Student: Which surface of the target does this nanobody cover?

Tutor: The target is a KTSC domain-containing protein from Sutterella. The nanobody covers a hydrophobic helical stretch near the end of the chain, along with a neighbouring patch of strand, loop and helix.

Student: Here is the target sequence: MNRKPIHRGGILSAGYDPTRRWLDVEFDTHRVLRCENVGPEAASSFLRSASPFGYWKDEIEENYVVREISRAESEKERPIEKKGVDALKALFGE

And the starting nanobody: QVQLVESGGRLVQTGGSLRLSCAASGDTSGLVYEGWFRQAPGKEREFVAAINVVLGETYYADSVAGRFTISRDNAKNTVALQMNSLKPEDTAIYYCAAVSQGSNGEFENYWGQGTQVTVSS

Structure prediction before any mutation:
Amino acid sequence: MNRKPIHRGGILSAGYDPTRRWLDVEFDTHRVLRCENVGPEAASSFLRSASPFGYWKDEIEENYVVREISRAESEKERPIEKKGVDALKALFGE
Amino acid sequence: QVQLVESGGRLVQTGGSLRLSCAASGDTSGLVYEGWFRQAPGKEREFVAAINVVLGETYYADSVAGRFTISRDNAKNTVALQMNSLKPEDTAIYYCAAVSQGSNGEFENYWGQGTQVTVSS
Repeated sequence: MNRKPIHRGGILSAGYDPTRRWLDVEFDTHRVLRCENVGPEAASSFLRSASPFGYWKDEIEENYVVREISRAESEKERPIEKKGVDALKALFGE
Repeated sequence: QVQLVESGGRLVQTGGSLRLSCAASGDTSGLVYEGWFRQAPGKEREFVAAINVVLGETYYADSVAGRFTISRDNAKNTVALQMNSLKPEDTAIYYCAAVSQGSNGEFENYWGQGTQVTVSS
């Protein structure tokens, strides 16, 4: 999945896959953690937080299944990233 | 349930600019995508632009890329379409649309009633 740059509080980037409900967080230690079954509200709150590491510690790490994954695994393209607009239109029923 | 209300459609001249707005209300916590589609008379509805609500990533149809800009005000739950360098072929009813995900992971989509944009020569 594509990840958005953050570069704050020891977090380099994060990405979200709503189909799989995965939140991937890249830390400045080069670890990538995948948080499972994360809804869009929680993912949005994390990404908009003024303290993203604090939000992750308080709201994500303890409430969701978290596992370490390789960078290559996190960077595998999703259908929308690969097929672009055609995959997106299908979500709107088009 | 999500309700979408478009505004800003009007008559403009070729080369002009126009900003459309869409207000989302109801249960908006599950929103993942918002966007704009358009339908000209006698044509199928076509994709114009979308934004990922969570990540802010934007997507454009080739016919509008570089001329239109989609943006979102997360505090107001509004999405806007800034339309520059308008052409007669941009004449259509513009629909706001949204994709929401429930707690069970199912996607639902919602549509506004449309706002008319007319570009005169």

Tutor: Numbering runs sequentially along each chain, with no antibody scheme. All structures and outcomes here are computed, not measured. Each candidate is compared with the parent sequence, the best design so far.

Student: What happens with tryptophan in place of Glu57, in CDR2?

Tutor: A large predicted loss, with no reliable binding pose. The glutamate only grazes the target's Asn2 and Arg78, so its contacts explain little, though a bulky ring may fit poorly there.

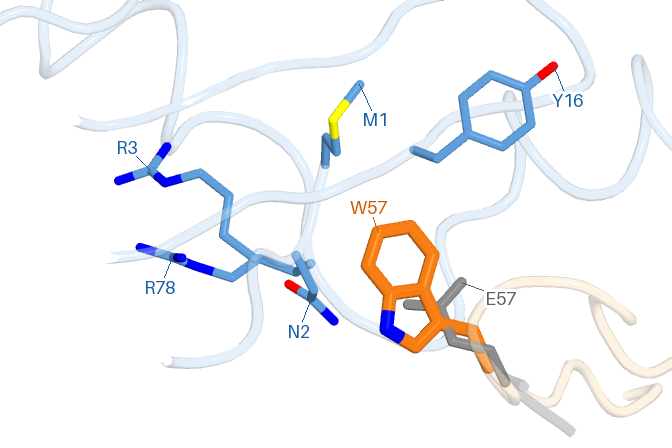
Tryptophan in place of Glu57 near target Asn2 and Arg78, with the old side chain gray, the new one orange and target residues blue, as in all close-ups. The close-ups each come from a single predicted structure, whose polar contacts are dashed; the text counts only contacts that most of the models share.

Student: And serine in place of Val54, in the same loop?

Tutor: The predicted loss is large, and the pose becomes uncertain. Valine packs against the target's Tyr16, Pro40 and Ala43. A small, polar serine probably cannot fill that mostly nonpolar site.

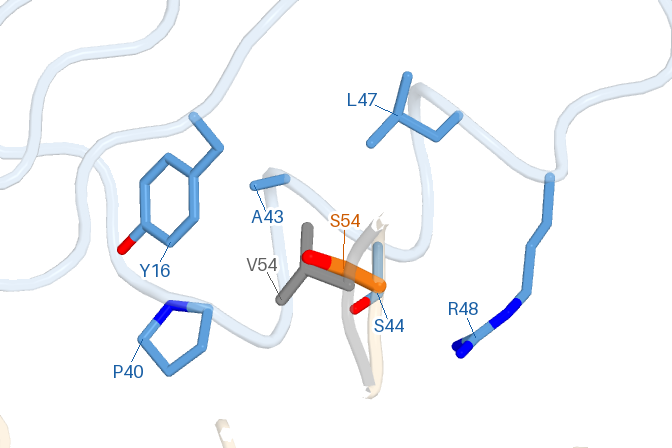
Serine in place of Val54, overlaid on the parent's pose, with target Tyr16, Pro40 and Ala43.

Student: What about valine in place of Leu31, phenylalanine in place of Leu55 and tyrosine in place of Asn109?

Tutor: Together they give a large predicted loss and no dependable pose. In the parent, Leu31 brushes target Pro40, Leu55 skims the area around target Gly15, and Asn109 rests on target Phe92. The new rings might crowd the interface, but no edit can be singled out.

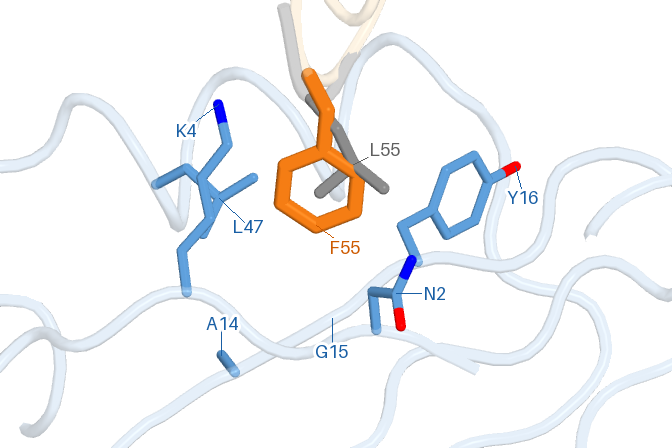
Phenylalanine in place of Leu55, near target Lys4, Gly15 and Tyr16.

Student: Threonine in place of Val53, in CDR2?

Tutor: That is a predicted loss. The backbone hydrogen bond to target Arg48 survives. Elsewhere, the binder's Ala50 picks up target Phe92 while its Phe107 leaves target Pro18, shifts that don't clearly explain the result.

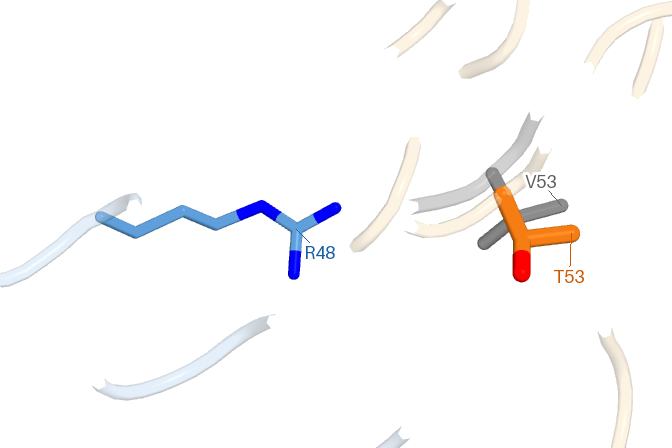
Threonine in place of Val53, beside target Arg48.

Student: How does valine in place of Ala98, in CDR3, fare?

Tutor: The prediction is essentially unchanged, so the parent stays. Either side chain only grazes target Phe92, which suggests that the added bulk contributes little.

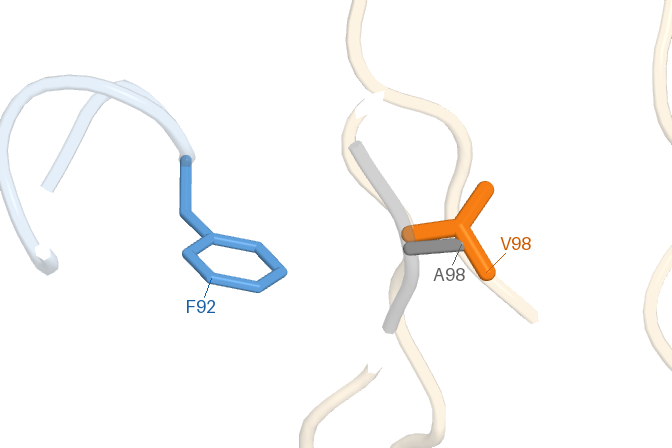
Valine in place of Ala98, near target Phe92.

Student: Next door, tyrosine in place of Ala97?

Tutor: This brings a large predicted loss, without a trustworthy pose. Alanine sits directly against target Phe92, and there is probably no room for a second ring.

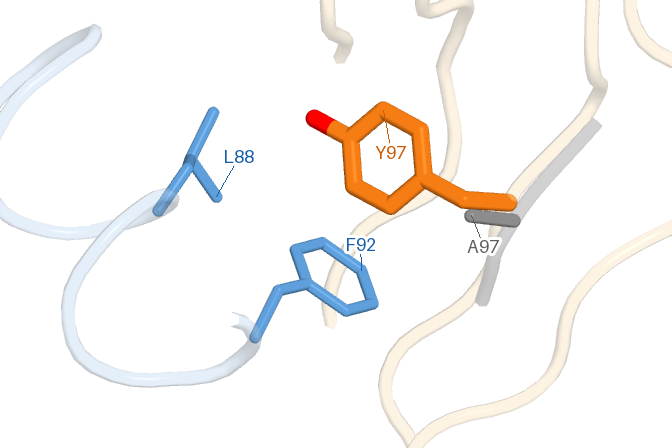
Tyrosine in place of Ala97, with target Leu88 and Phe92.

Student: Tyrosine in place of Phe107, also in CDR3?

Tutor: A large loss is predicted, and no pose is convincing. Phenylalanine lies against the target's Pro18, Thr19 and Leu91. Tyrosine adds only a hydroxyl, which may be costly to bury there without a hydrogen-bond partner.

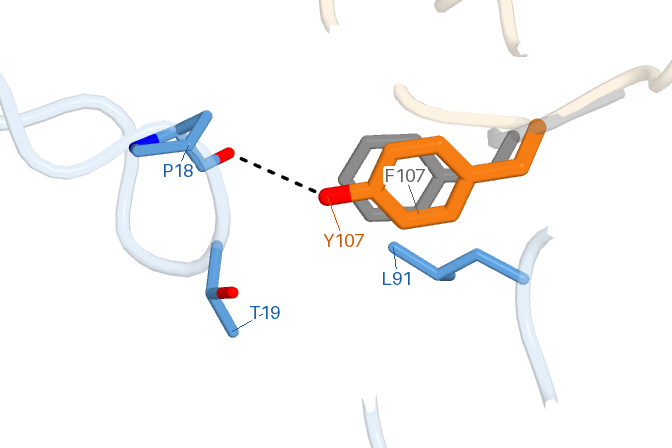
Tyrosine in place of Phe107, with target Pro18, Thr19 and Leu91.

Student: What of glycine in place of Val32, tyrosine in place of Gly35 and phenylalanine in place of Tyr59?

Tutor: The set is a large predicted loss, leaving the pose unresolved. Val32 normally meets target Pro18 and Pro40, Gly35 lies just within reach of target Phe92, and Tyr59 covers target Ile80 and Leu88. Lost packing at 32 or crowding at 35 is plausible, but the effects cannot be separated.

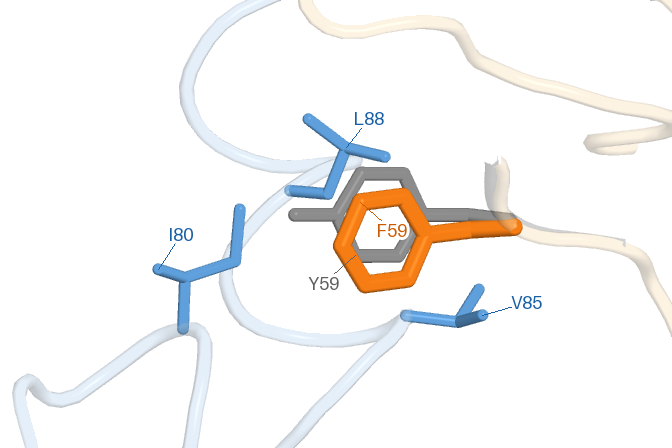
Phenylalanine in place of Tyr59, overlaid on the parent's pose, with target Ile80, Val85 and Leu88.

Student: Valine in place of Ala97, tryptophan in place of Gln101 and aspartate in place of Phe107?

Tutor: Again the predicted loss is large, with no reliable pose. Gln101 hydrogen-bonds to the target's Arg21 and Pro18 backbone, an arrangement tryptophan is unlikely to reproduce. Valine adds bulk by target Phe92, and aspartate swaps a packing ring for a charge. Any of these could contribute.

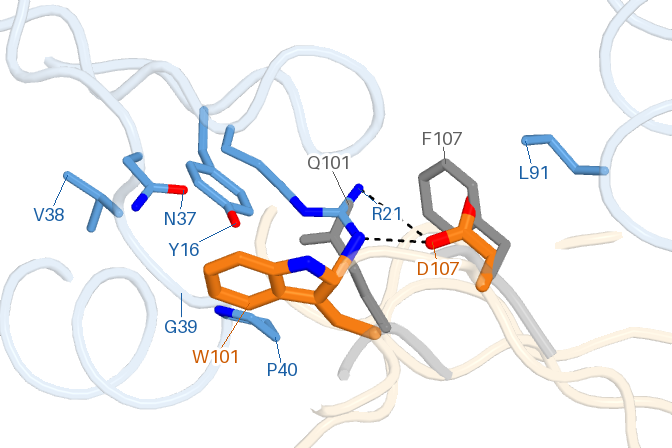
Tryptophan in place of Gln101 and aspartate in place of Phe107, with target residues including Arg21 and Leu91.

Student: Phenylalanine in place of Tyr33, in CDR1?

Tutor: A predicted gain, and this candidate becomes the parent sequence. Both rings contact the target's Ile80, Leu88, Leu91 and Phe92. Shedding a hydroxyl may suit these greasy neighbours, though the contacts show no difference.

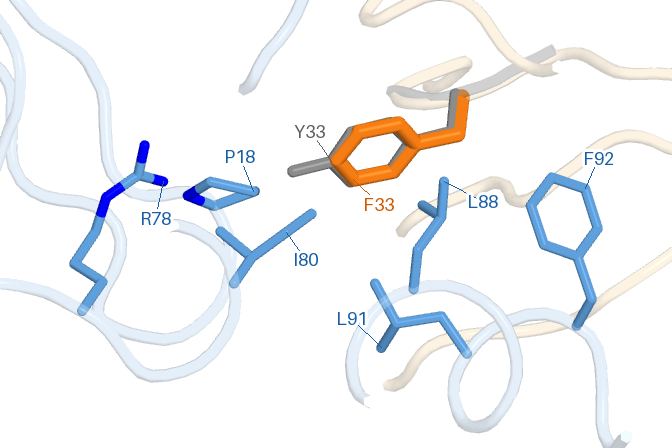
Phenylalanine in place of Tyr33, among target Ile80, Leu88, Leu91 and Phe92.

Student: Methionine in place of Leu55, in CDR2?

Tutor: The predictions show a gain, so methionine joins Phe33 in the parent. Leucine rests on target Gly15, whereas methionine also reaches target Lys4 and Tyr16. Its longer, unbranched chain probably follows that surface better. The binder's Ala50 also gains contact with target Phe92.

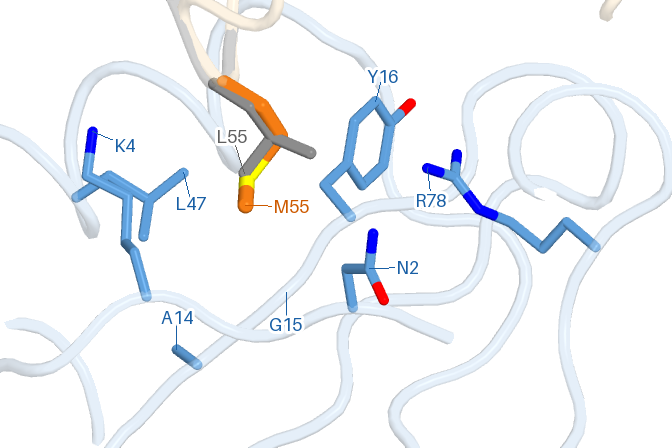
Methionine in place of Leu55, with target Lys4, Gly15 and Tyr16.

Student: Now tyrosine in place of Phe33, aspartate in place of Asn52 and aspartate in place of Gly56?

Tutor: Together they make a predicted gain, and all are carried forward. Asp56 forms a salt bridge with target Lys4, where glycine had no steady contact. Position 52 has no lasting contact before or after, and the restored Tyr33 keeps the ring's partners. Charge pairing is an appealing explanation, but no candidate isolates it.

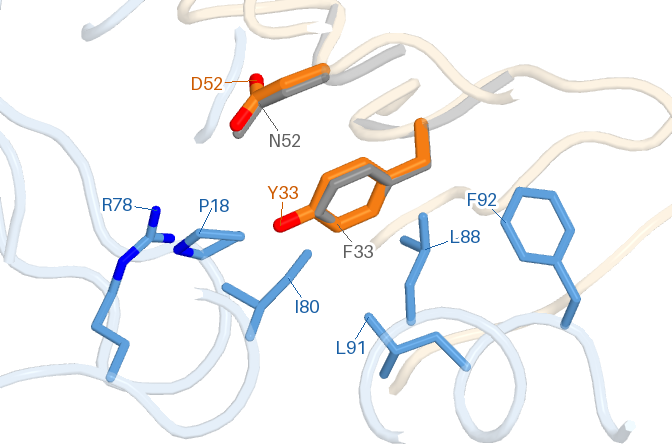
Tyrosine in place of Phe33 and aspartate in place of Asn52, with target Ile80, Leu88, Leu91 and Phe92.

Student: Phenylalanine in place of Leu31, aspartate in place of Glu57 and arginine in place of Gly102?

Tutor: The predicted result is about level, and the parent is kept. Positions 31 and 102 still only brush target Pro40 and Arg21, respectively. In this parent Glu57 forms a salt bridge with target Arg78, which the shorter aspartate loses. That bridge may be dispensable, or the other edits may compensate.

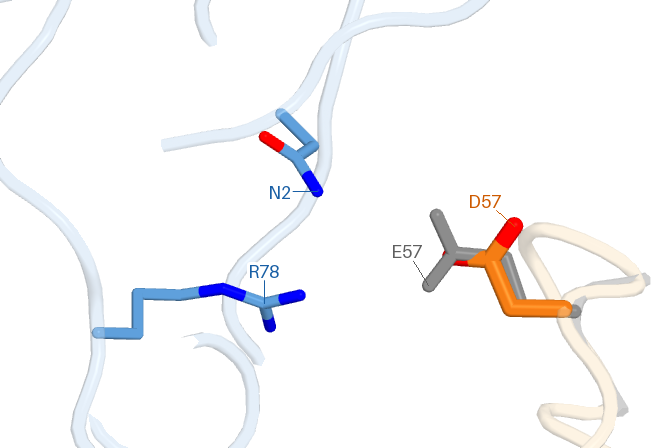
Aspartate in place of Glu57, near target Asn2 and Arg78.

Student: Alanine in place of Glu34, valine in place of Phe107 and tryptophan in place of Asn109?

Tutor: They produce a large predicted loss. Trp109 extends from target Phe92 to Leu88 and Leu91, but Val107 has no steady contact, and position 34 loses its faint touch on target Phe92. The binder's Tyr33 trades target Ile80, Leu91 and Phe92 for Pro18. Despite new contacts from binder Met55 and Tyr59, the edits together seem to disturb the central packing.

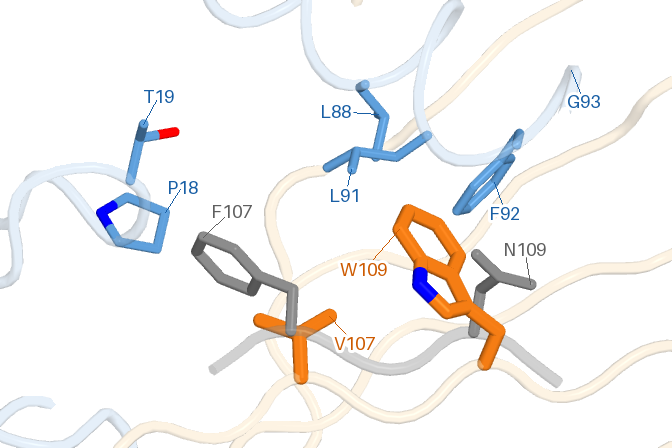
Tryptophan in place of Asn109 and valine in place of Phe107, with target Pro18, Leu88, Leu91 and Phe92.

Student: Asparagine in place of Tyr33?

Tutor: Here the prediction is a loss. Asparagine retains target Phe92 but gives up Ile80, Leu88 and Leu91, and the binder's Trp111 also loses target Phe92. A short polar side chain apparently cannot span this patch as a ring does.

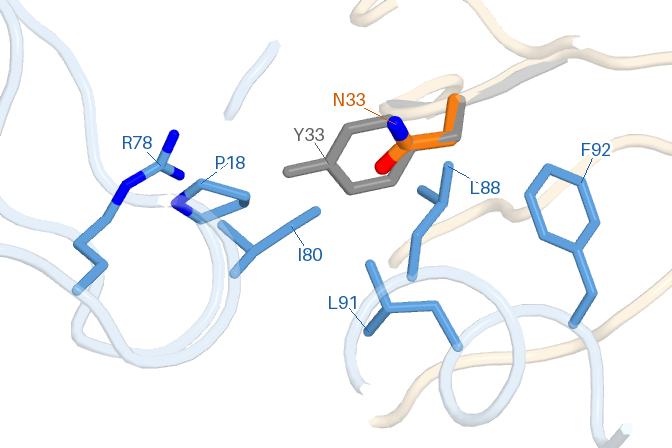
Asparagine in place of Tyr33, with target Ile80, Leu88, Leu91 and Phe92.

Student: Asparagine in place of Val54?

Tutor: It comes out as a large predicted loss. Valine in this parent nestles against target Tyr16, Pro40, Ala43 and Ser44, while asparagine merely skirts target Lys4 and Arg48. The binder's Met55 loses target Tyr16, and the salt bridges from its Asp56 and Glu57 disappear. With the serine result, this suggests that a nonpolar residue at 54 anchors CDR2.

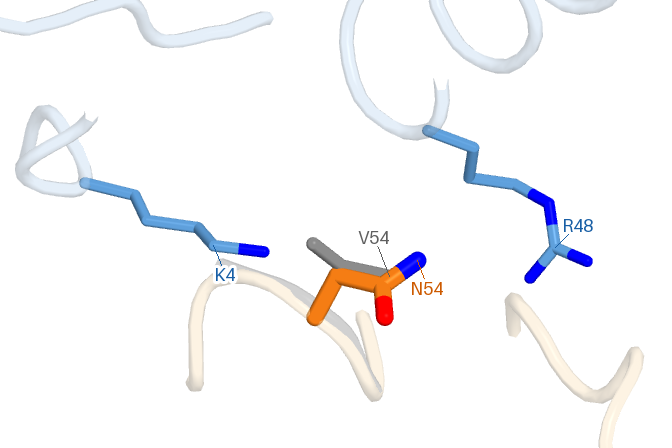
Asparagine in place of Val54, with the parent binder overlaid on the new pose, near target Lys4 and Arg48.

Student: Glutamine in place of Leu31, tryptophan in place of Phe107 and leucine in place of Asn109?

Tutor: The combination is a predicted loss. Position 31 stays marginal, Trp107 keeps target Pro18 and Leu91 but drops Thr19, and position 109 moves from target Phe92 to Leu91. Binder Tyr33, Glu57 and Tyr59 also lose target Phe92, Arg78 and Ile80, respectively. The fit seems to loosen, with no single edit identifiable as the cause.

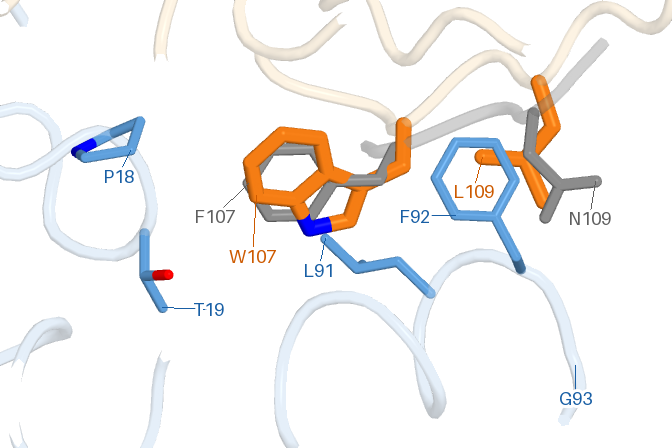
Tryptophan in place of Phe107 and leucine in place of Asn109, with target Pro18, Thr19, Leu91 and Phe92.

Student: Lysine in place of Ala97?

Tutor: A loss is predicted. Lysine keeps contact with target Phe92 and adds a hydrogen bond to its backbone. However, binder Arg45 loses its salt bridge to target Glu94, and binder Val99 and Asn109 lose target Leu91 and Phe92, respectively. As with tyrosine, the larger side chain probably disrupts a snug site.

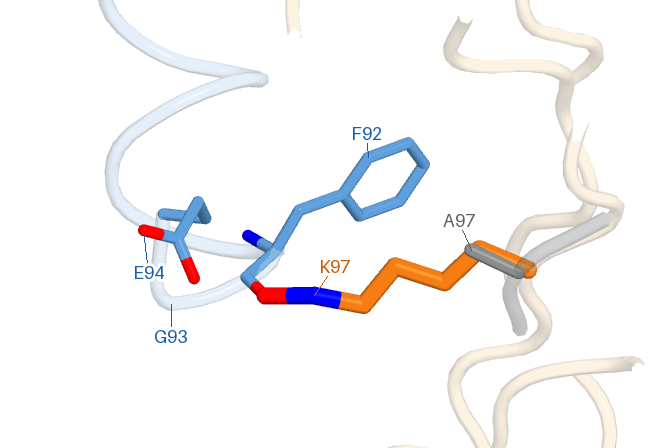
Lysine in place of Ala97, with target Phe92, Gly93 and Glu94.

Student: Threonine in place of Gly102, in CDR3?

Tutor: No real change is predicted, and the parent stands. Both residues are at the fringe of the interface, scarcely reaching target Arg21.

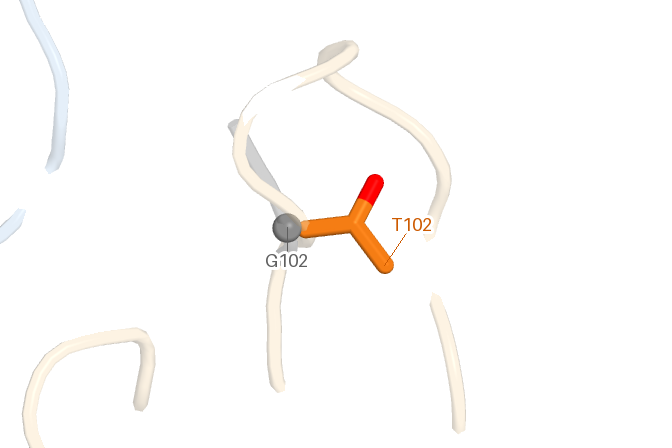
Threonine in place of Gly102, with no target residue close enough to draw.

Student: Which design comes out best overall?

Tutor: The one with aspartate in place of Asn52, methionine in place of Leu55 and aspartate in place of Gly56, with position 33 back at tyrosine. It shows a large predicted gain over the start, and its interface is confidently modelled.

Its sequence is: QVQLVESGGRLVQTGGSLRLSCAASGDTSGLVYEGWFRQAPGKEREFVAAIDVVMDETYYADSVAGRFTISRDNAKNTVALQMNSLKPEDTAIYYCAAVSQGSNGEFENYWGQGTQVTVSS

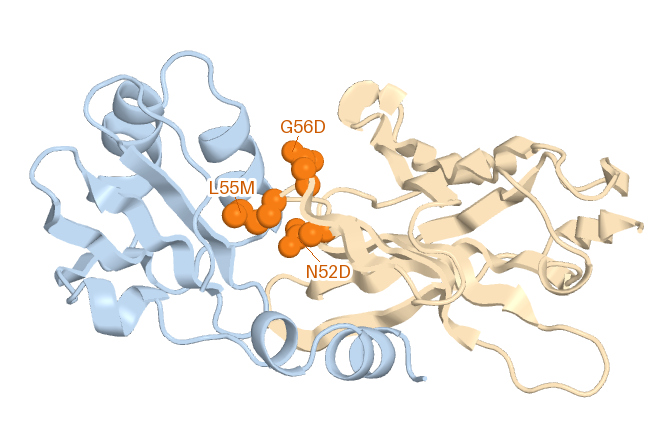
The final complex, with the target pale blue, the binder pale orange and side chains that differ from the start as orange spheres.

Student: So what does this target want from a binder?

Tutor: The predictions favor nonpolar cover for the target's Ile80, Leu88, Leu91 and Phe92. On the binder, that means an aromatic ring at 33, a small alanine at 97, and phenylalanine at 107 bridging to target Pro18. Binder Phe37, Phe47, Tyr59, Val99 and Trp111 complete that cover, though none is tested alone.

In CDR2 they favor valine at 54 against target Tyr16 and Pro40, and flexible methionine at 55. The favored design also pairs binder Asp56 with target Lys4, binder Arg45 with target Glu94, and binder Gln101 with target Arg21, although their separate contributions are unknown.

They weigh against polar residues at 54, threonine at 53, asparagine at 33, bulk at 97, tryptophan at 57 and even an added hydroxyl at 107. Positions 98 and 102 tolerate the edits tried, but with no predicted gain.